Side-chain swaps in a nanobody designed against a RelE/ParE family toxin

The starting design is a nanobody that sits across a helix and the neighbouring loop and strand of a RelE/ParE family toxin, from a type II toxin-antitoxin system of Pseudomonadota. Every structure here is computed, and every outcome comes from prediction rather than measurement.

Target sequence: MPSVIVTQSARADLVRLREFLLEHSTQAANRFGRTLADVLDALAVNPRLGRPVESVVGLHRLVIPFGAAGYVLHYRYITDADGLFVLTIRHSREQGD

Starting nanobody: EVQLVESGGGLVQAGGSLRLSCAASGFTISDETTYWYRQAPGKEREWVAAIIKPRLIYYADSVKGRFTISRDNSKNTVYLQMNSLKPEDTAVYYCNVHVRRSPYTSYDYWGQGTQVTVSS

Predicted complex (target, then binder):
């Protein structure tokens, strides 16, 4: 089972997303945290849940439905190092995803 | 004792449908993430679908649009509805639940598998 590493960039994304959610609903912010934790646990078991992004080796994209919208998680899975690196987490409207 | 038992496999012609069941005992299946895998003779086991608690669902590209994973909490059972079956879907299908109890303790439960054979 790979180590799941949340990079500094992804942590910065999480801070922004959490702060935005808290401004609208504490309950939504808490649900996002639980949802993300469950997704990361599932990725540790199966790094192939996300779709490969063919232009970059090991890069994967995973959509996380959440309410009427969702979040897009980009991560890199490095088989030789048995590591999964969470790179960014963006709201779907931030990139049109 | 924790057990997972797959059923519903069989022989079907291409274009047909089957519904697989993964019946769980000894734990509540809705508390965990359930995975379906398949393994064809001479090939490595490949992931097919997952249902992440409480209801996030993901599919391998090769089955997306044809297979549907679902869960019936009252029966403690996860299903895989397989439509538009192709000979390439021929494999033994396994359900799997991976339970993490702590950062250092996890358990990996597998069923015995159910054979699906799709004739051309």
């Amino acid at each position: 089972m790979p180590s799941v590493i949340v990079t500094q960039s992804a942590r910065a994304d999480l801070v922004r997303l959490r702060e935005f959610l808290l401004e609208h609903s504490t309950q939504a912010a808490n649900r996002f945290g639980r949802t993300l934790a469950d997704v990361l646990d599932a990725l540790a078991v199966n790094p192939r849940l996300g779709r490969p992004v063919e232009s970059v080796v090991g890069l994967h994209r995973l959509v996380i439905p959440f309410g009427a919208a969702g979040y897009v998680l980009h991560y890199r899975y490095i088989t030789d190092a048995d590591g999964l690196f969470v790179l960014t987490i963006r709201h779907s409207r931030e990139q049109g995803d | 004792e924790v057990q997972l038992v797959e059923s519903g496999g069989g022989l079907v012609q291409a274009g047909g449908s089957l519904r697989l069941s993964c019946a769980a005992s000894g734990f509540t299946i809705s508390d965990e993430t359930t995975y379906w895998y398949r393994q064809a003779p001479g090939k490595e086991r490949e992931w097919v679908a997952a249902i992440i608690k409480p209801r996030l669902i993901y599919y391998a590209d090769s089955v997306k649009g044809r297979f549907t994973i679902s869960r019936d909490n009252s029966k403690n059972t996860v299903y895989l509805q397989m439509n538009s079956l192709k000979p390439e879907d021929t494999a033994v299908y396994y359900c799997n639940v991976h339970v993490r109890r702590s950062p250092y303790t996890s358990y990996d439960y597998w069923g015995q598998g159910t054979q699906v054979t799709v004739s051309s």

Numbering is sequential along each chain and follows no antibody scheme. The binder's Tyr35 lies against target Val45 and Asn46, and framework Trp47 covers target Asn46 and Leu49. In CDR2, Ile52 and Lys53 meet the target helix, while Leu56 and Tyr58 reach the strand. CDR3 rests His98 on target Met1 and Val45. Binder Asp61 forms a salt bridge with target Arg51, which also lies near the like charge of binder Lys64. Each trial alters the parent sequence, meaning the best design so far.

Trial 1 makes the CDR1 swap Y35P, and the modelled interface deteriorates sharply. The tyrosine touches target Val45 and Asn46 and hydrogen-bonds to the Ala42 backbone, whereas the variant cannot be placed reliably. Proline lacks a backbone NH and may disturb the local fold.

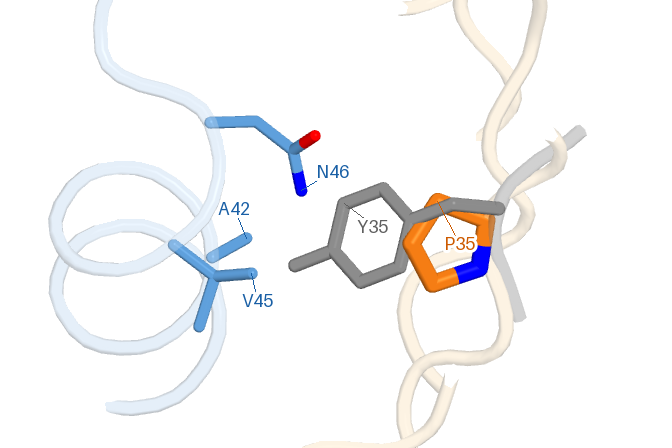
Y35P beside target Ala42, Val45 and Asn46, with the old side chain gray, the new one orange and target residues blue. Throughout, dashed lines are the polar contacts of just the one model drawn; a bond that most other predictions lack is treated as absent in the text.

Trial 2 introduces R100A in CDR3, and the modelled interface deteriorates greatly. The arginine only grazes target Met1 and Asp41, yet the alanine variant has no dependable pose. Such light contacts explain little, although attraction to the acidic Asp41 may matter.

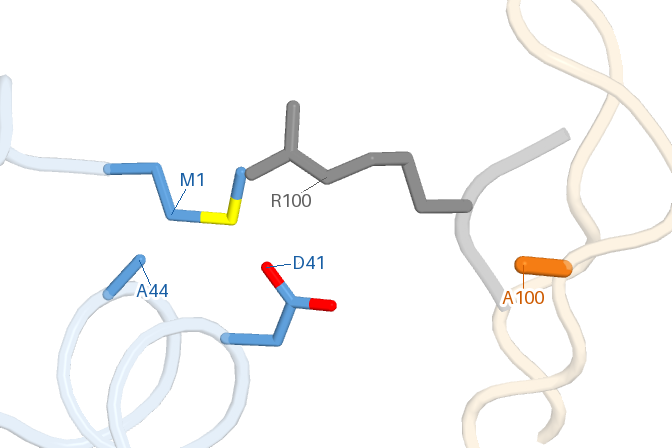
R100A overlaid on the parent pose, with target Met1, Asp41 and Ala44.

With Y35V in trial 3, the modelled interface improves. Valine gives up the tyrosine's contacts and merely brushes target Asn46. Elsewhere, binder Trp47 gains a hydrogen bond to the target's Arg48 backbone, and binder Ile52 and Tyr58 settle onto target Leu49, while some packing on target Asp38 and Met1 is lost. The smaller side chain may let its neighbours seat more closely. Y35V enters the parent sequence.

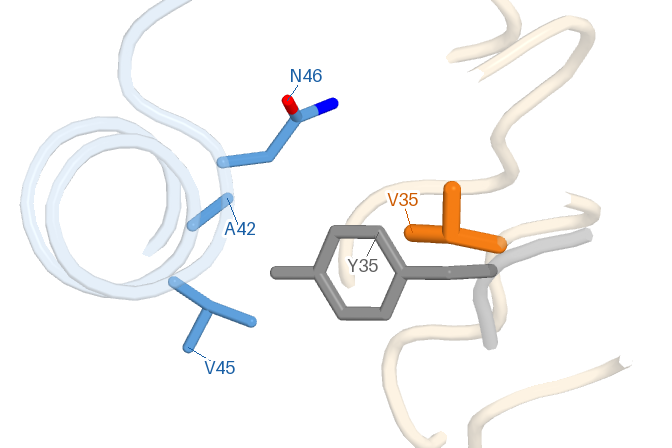
Y35V with target Ala42, Val45 and Asn46.

Trial 4 combines V35S, A50G and P54E, and the modelled interface deteriorates markedly. The old residues lightly touch target Asn46, Leu49 and Asp38, respectively; their replacements make no lasting contact. Binder Trp47 loses its hold on target Arg48, and binder Ile52 trades target Leu49 for Asp38. Glutamate may be repelled by the acidic helix, but no swap is isolated.

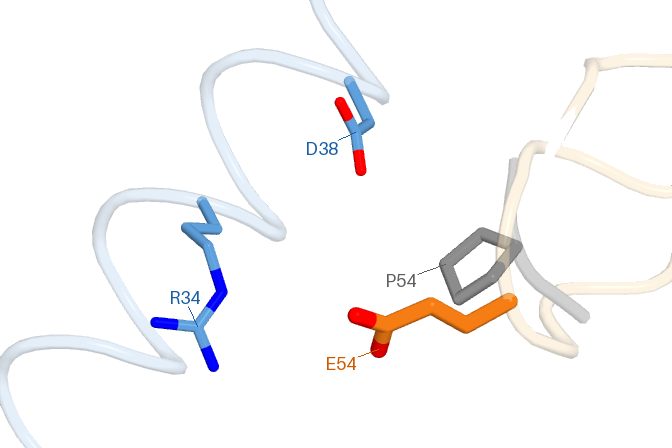
P54E with target Arg34 and Asp38.

In trial 5, CDR2 receives I52L, K53M and L56F, and the modelled interface deteriorates severely. The parent residues rest on target Ala42 and Leu49, on Asp38, and on Pro65, respectively, but the variant finds no reliable placement. Altered hydrophobic shapes or the lost positive charge could be responsible.

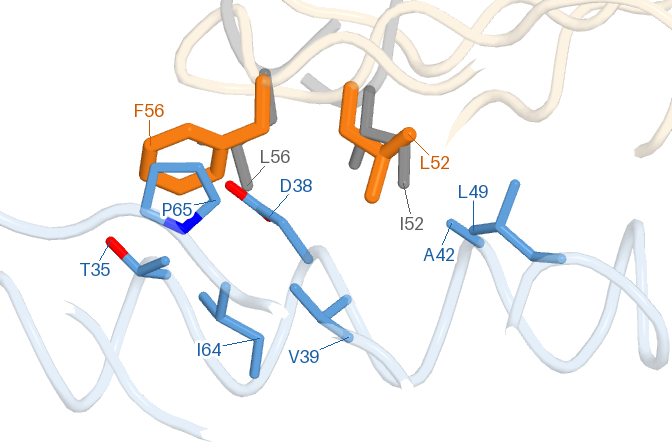
I52L and L56F with target residues including Asp38, Ala42, Leu49 and Pro65.

Trial 6 joins I52L, R100L and D108Y, and brings a large deterioration of the modelled interface. In the current parent, Arg100 forms a salt bridge with target Asp41, Asp108 skims target Val45, and Ile52 covers target Ala42 and Leu49. The variant's pose is uncertain. Losing the salt bridge is a plausible cause, as is the changed branching at position 52, shared with trial 5.

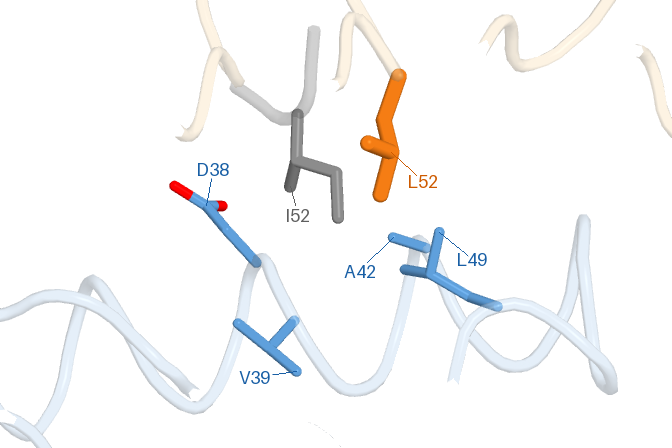
I52L with target Asp38, Val39, Ala42 and Leu49.

Under T33N, K53G and H98R in trial 7, the modelled interface improves. In CDR1, where threonine grazes target Ala42, asparagine hydrogen-bonds to the target's Asp38 backbone. Glycine gives up most of the lysine's contact with Asp38, while binder Ile52 gains packing there and on target Val39. The parent's His98 hydrogen-bonds to target Asp41; arginine forms a salt bridge with it, bonds to its backbone and lies along target Met1, Asp41 and Val45.

A long, positive side chain seems well suited to this acidic patch, though the credit cannot be divided among the swaps. All three pass into the parent sequence, in which binder Arg55 now sits near the like charge of target Arg31.

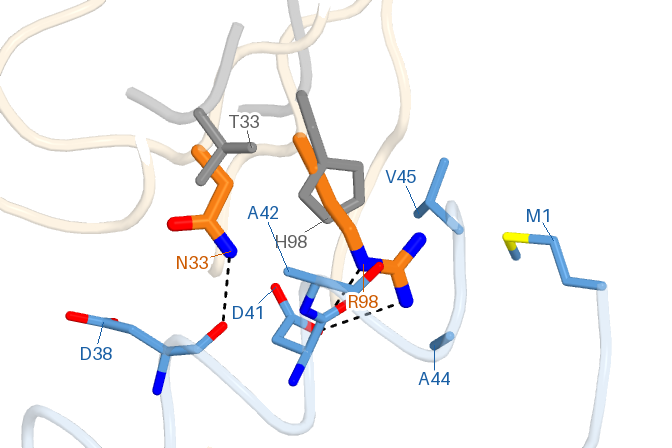
H98R and T33N with target residues including Met1, Asp38, Asp41 and Val45.

Trial 8 applies N33S, R55Y and N96P, and the modelled interface deteriorates steeply. Serine loses the hydrogen bond to target Asp38 and only brushes Ala42. Tyrosine removes the charge near target Arg31, and proline loses a faint contact with target Val45; neither engages the target steadily. Binder Arg98 also loses its salt bridge and packing with target Asp41, perhaps because the nearby proline distorts CDR3.

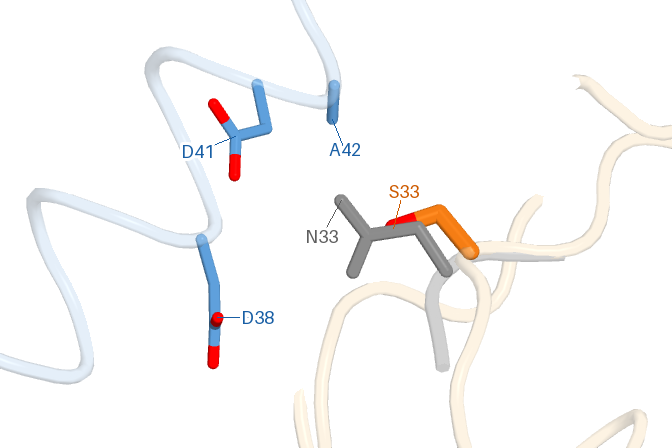
N33S with target Asp38, Asp41 and Ala42.

V35L, G53S and Y58R make up trial 9, in which the modelled interface deteriorates greatly. The parent's Val35 and Gly53 hardly touch the target, but its Tyr58 lies on target Leu49 and Leu62 and hydrogen-bonds to the Val63 backbone. No trustworthy pose emerges for the variant. Arginine probably suits this leucine patch poorly, although added bulk at the other positions may contribute.

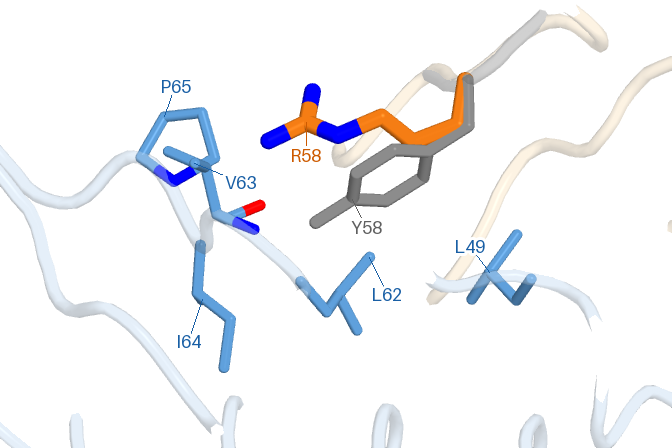
Y58R overlaid on the parent pose, with target Leu49 and Leu62 through Pro65.

Trial 10 pairs R55D with D108F, and the modelled interface improves. Aspartate at binder position 55 makes no steady contact but ends the like-charge pairing with target Arg31. In CDR3, phenylalanine packs against target Met1 and Val45, which Asp108 only skims. Binder Arg98 leaves those residues and adds a salt bridge to target Asp38, while binder Ile52 loses target Leu49. Reduced repulsion and better hydrophobic cover could each help. Both swaps join the parent sequence.

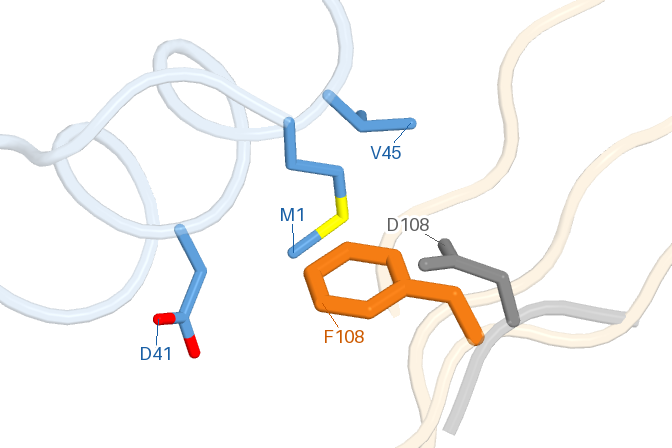
D108F with target Met1, Asp41 and Val45.

With L56Q and R98P in trial 11, the modelled interface deteriorates severely. The swaps remove the leucine resting on target Pro65 and the arginine bridging target Asp38 and Asp41, and the variant cannot be positioned with confidence. Proline offers no charge and glutamine is a polar partner for a nonpolar ring, so either may be costly.

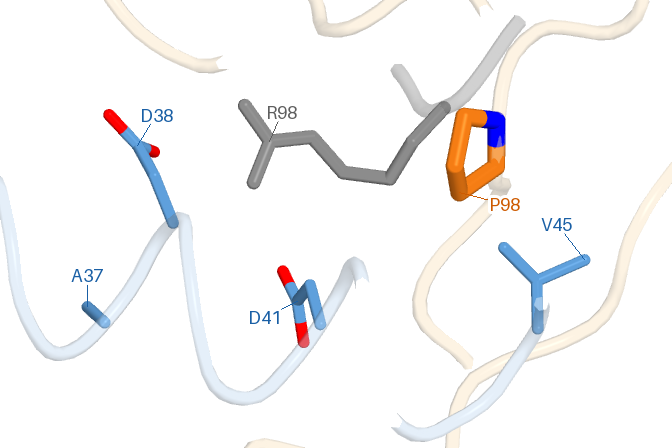
R98P overlaid on the parent pose, with target Ala37, Asp38, Asp41 and Val45.

Trial 12 tests R100L alone, and the modelled interface deteriorates sharply. The parent's Arg100 hydrogen-bonds to the target's Ala37 backbone and forms a salt bridge with Asp41. Leucine instead lies against target Arg34 and Ala37 in a different pose, suggesting that nonpolar contact cannot replace these polar links.

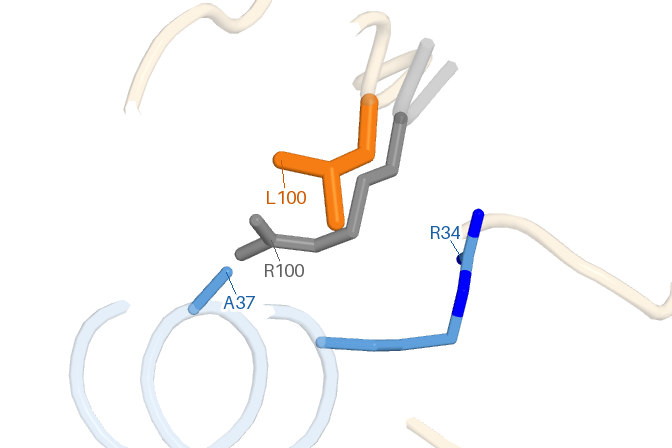
R100L with target Arg34 and Ala37, the parent overlaid on the variant's pose.

In trial 13, the swaps are V35L and R98K, and the modelled interface deteriorates substantially. Leucine makes fuller contact with target Asn46 than valine does. Lysine keeps the salt bridge to target Asp41 but not to Asp38, and hydrogen bonds from binder Arg100 and Ser106 disappear. Arginine's broad guanidinium group may span the aspartates better, or the larger residue at position 35 may shift the fit.

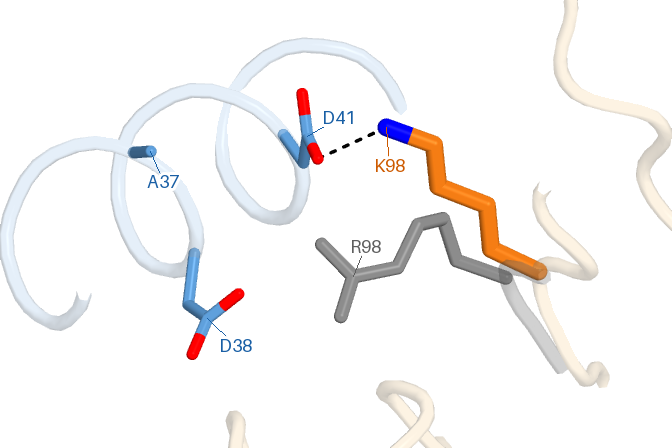
R98K with target Ala37, Asp38 and Asp41.

Trial 14 brings P54F and R100N, with a large deterioration of the modelled interface. Phenylalanine loses the proline's faint contact with target Asp38. Asparagine only grazes target Arg34 and Ala37, and the pose changes. Short and neutral, it probably cannot stand in for the arginine's bonds to target Ala37 and Asp41, though P54F may share the cost.

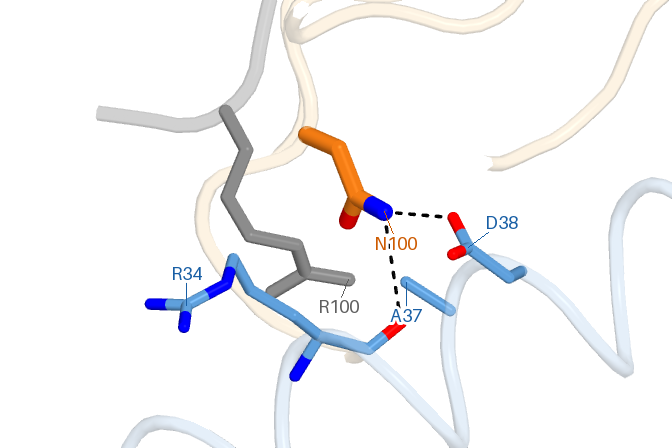
R100N with target Arg34, Ala37 and Asp38, the parent overlaid on the variant's pose.

After R98I and F108V in trial 15, the modelled interface deteriorates. Isoleucine rests on target Asp41 and Val45 without the arginine's salt bridges, while valine retains contact with target Met1 and Val45. Binder Tyr37 gains packing on target Asn46, but binder Arg100 loses its hydrogen bond to target Ala37. The nonpolar contacts may partly offset the lost charge pairing.

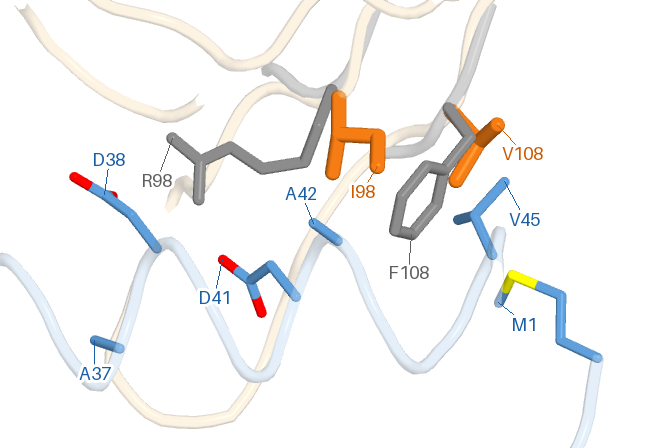
R98I and F108V with target residues including Met1, Asp38, Asp41 and Val45.

Trial 16 combines D31A, G53K and Y58L, and the modelled interface deteriorates greatly. The parent's Asp31 has no steady contact and its Gly53 just brushes target Asp38, whereas its Tyr58 engages target Leu49, Leu62 and Val63. The variant lacks a reliable pose. Leucine's side chain cannot hydrogen-bond, and earlier parents tolerate Lys53, so Y58L is the likeliest cause, though it is not tested alone.

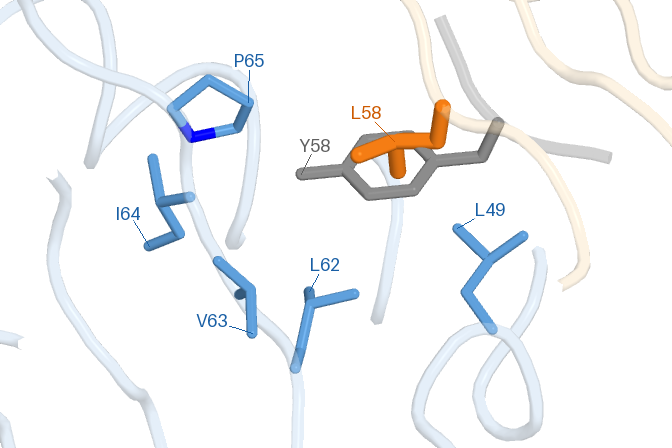
Y58L with target Leu49 and Leu62 through Pro65.

Trial 17 makes the swap R100W, and the modelled interface deteriorates. The arginine's polar links to target Ala37 and Asp41 give way to tryptophan packing on target Gly33, Arg34 and Ala37 in an altered pose. The broad ring may recover more contact than leucine does, but apparently too little to replace arginine.

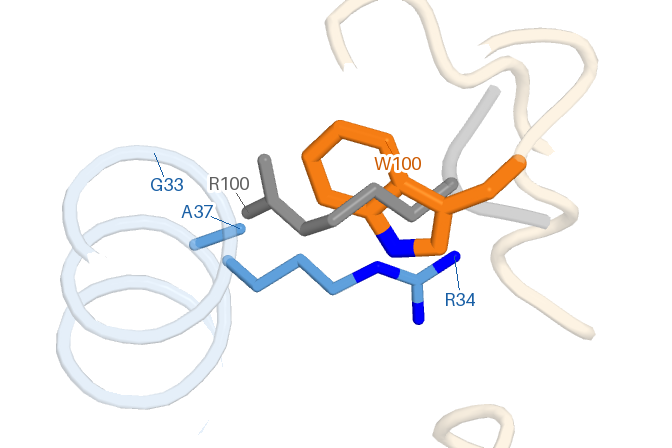
R100W with target Gly33, Arg34 and Ala37, the parent overlaid on the variant's pose.

The best design is the parent sequence from trial 10, carrying T33N, Y35V, K53G, R55D, H98R and D108F. Its interface is confidently predicted and, as modelled, greatly improved over the start.

Final nanobody: EVQLVESGGGLVQAGGSLRLSCAASGFTISDENTVWYRQAPGKEREWVAAIIGPDLIYYADSVKGRFTISRDNSKNTVYLQMNSLKPEDTAVYYCNVRVRRSPYTSYFYWGQGTQVTVSS

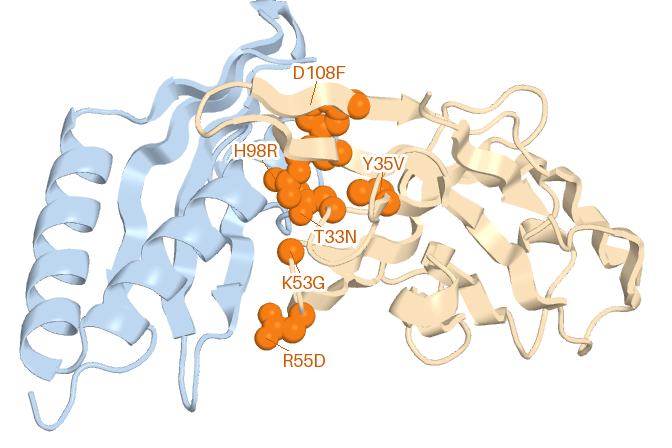
The final complex, with the target pale blue, the binder pale orange and side chains that differ from the start as orange spheres.

The predictions favor a binder that meets the target's acidic helix with arginines. Binder Arg98 pairs with target Asp38 and Asp41, and binder Arg100 engages Asp41 and the Ala37 backbone, with single swaps supporting Arg100 most directly. Binder Asn33 and Ser106 add hydrogen bonds to the same helix, and binder Asp61 pairs with target Arg51 in the adjoining loop.

Around these polar contacts, the predictions favor hydrophobic and aromatic binder residues: Ile52 on the helix, Phe108 on target Met1 and Val45, Leu56 on target Pro65, Trp47 on target Asn46 and Leu49, and Tyr58 on target Leu49 and Leu62. The binder's Tyr37, Trp47 and Tyr58 also hydrogen-bond to the target backbone, and at its position 35 a compact valine is preferred to tyrosine. The predictions argue against proline at 35 and against replacing Arg100. Less certainly, since these swaps come in combinations, they also argue against replacing Ile52, Leu56, Tyr58 or Arg98, putting proline at the base of CDR3, or keeping a positive charge beside target Arg31.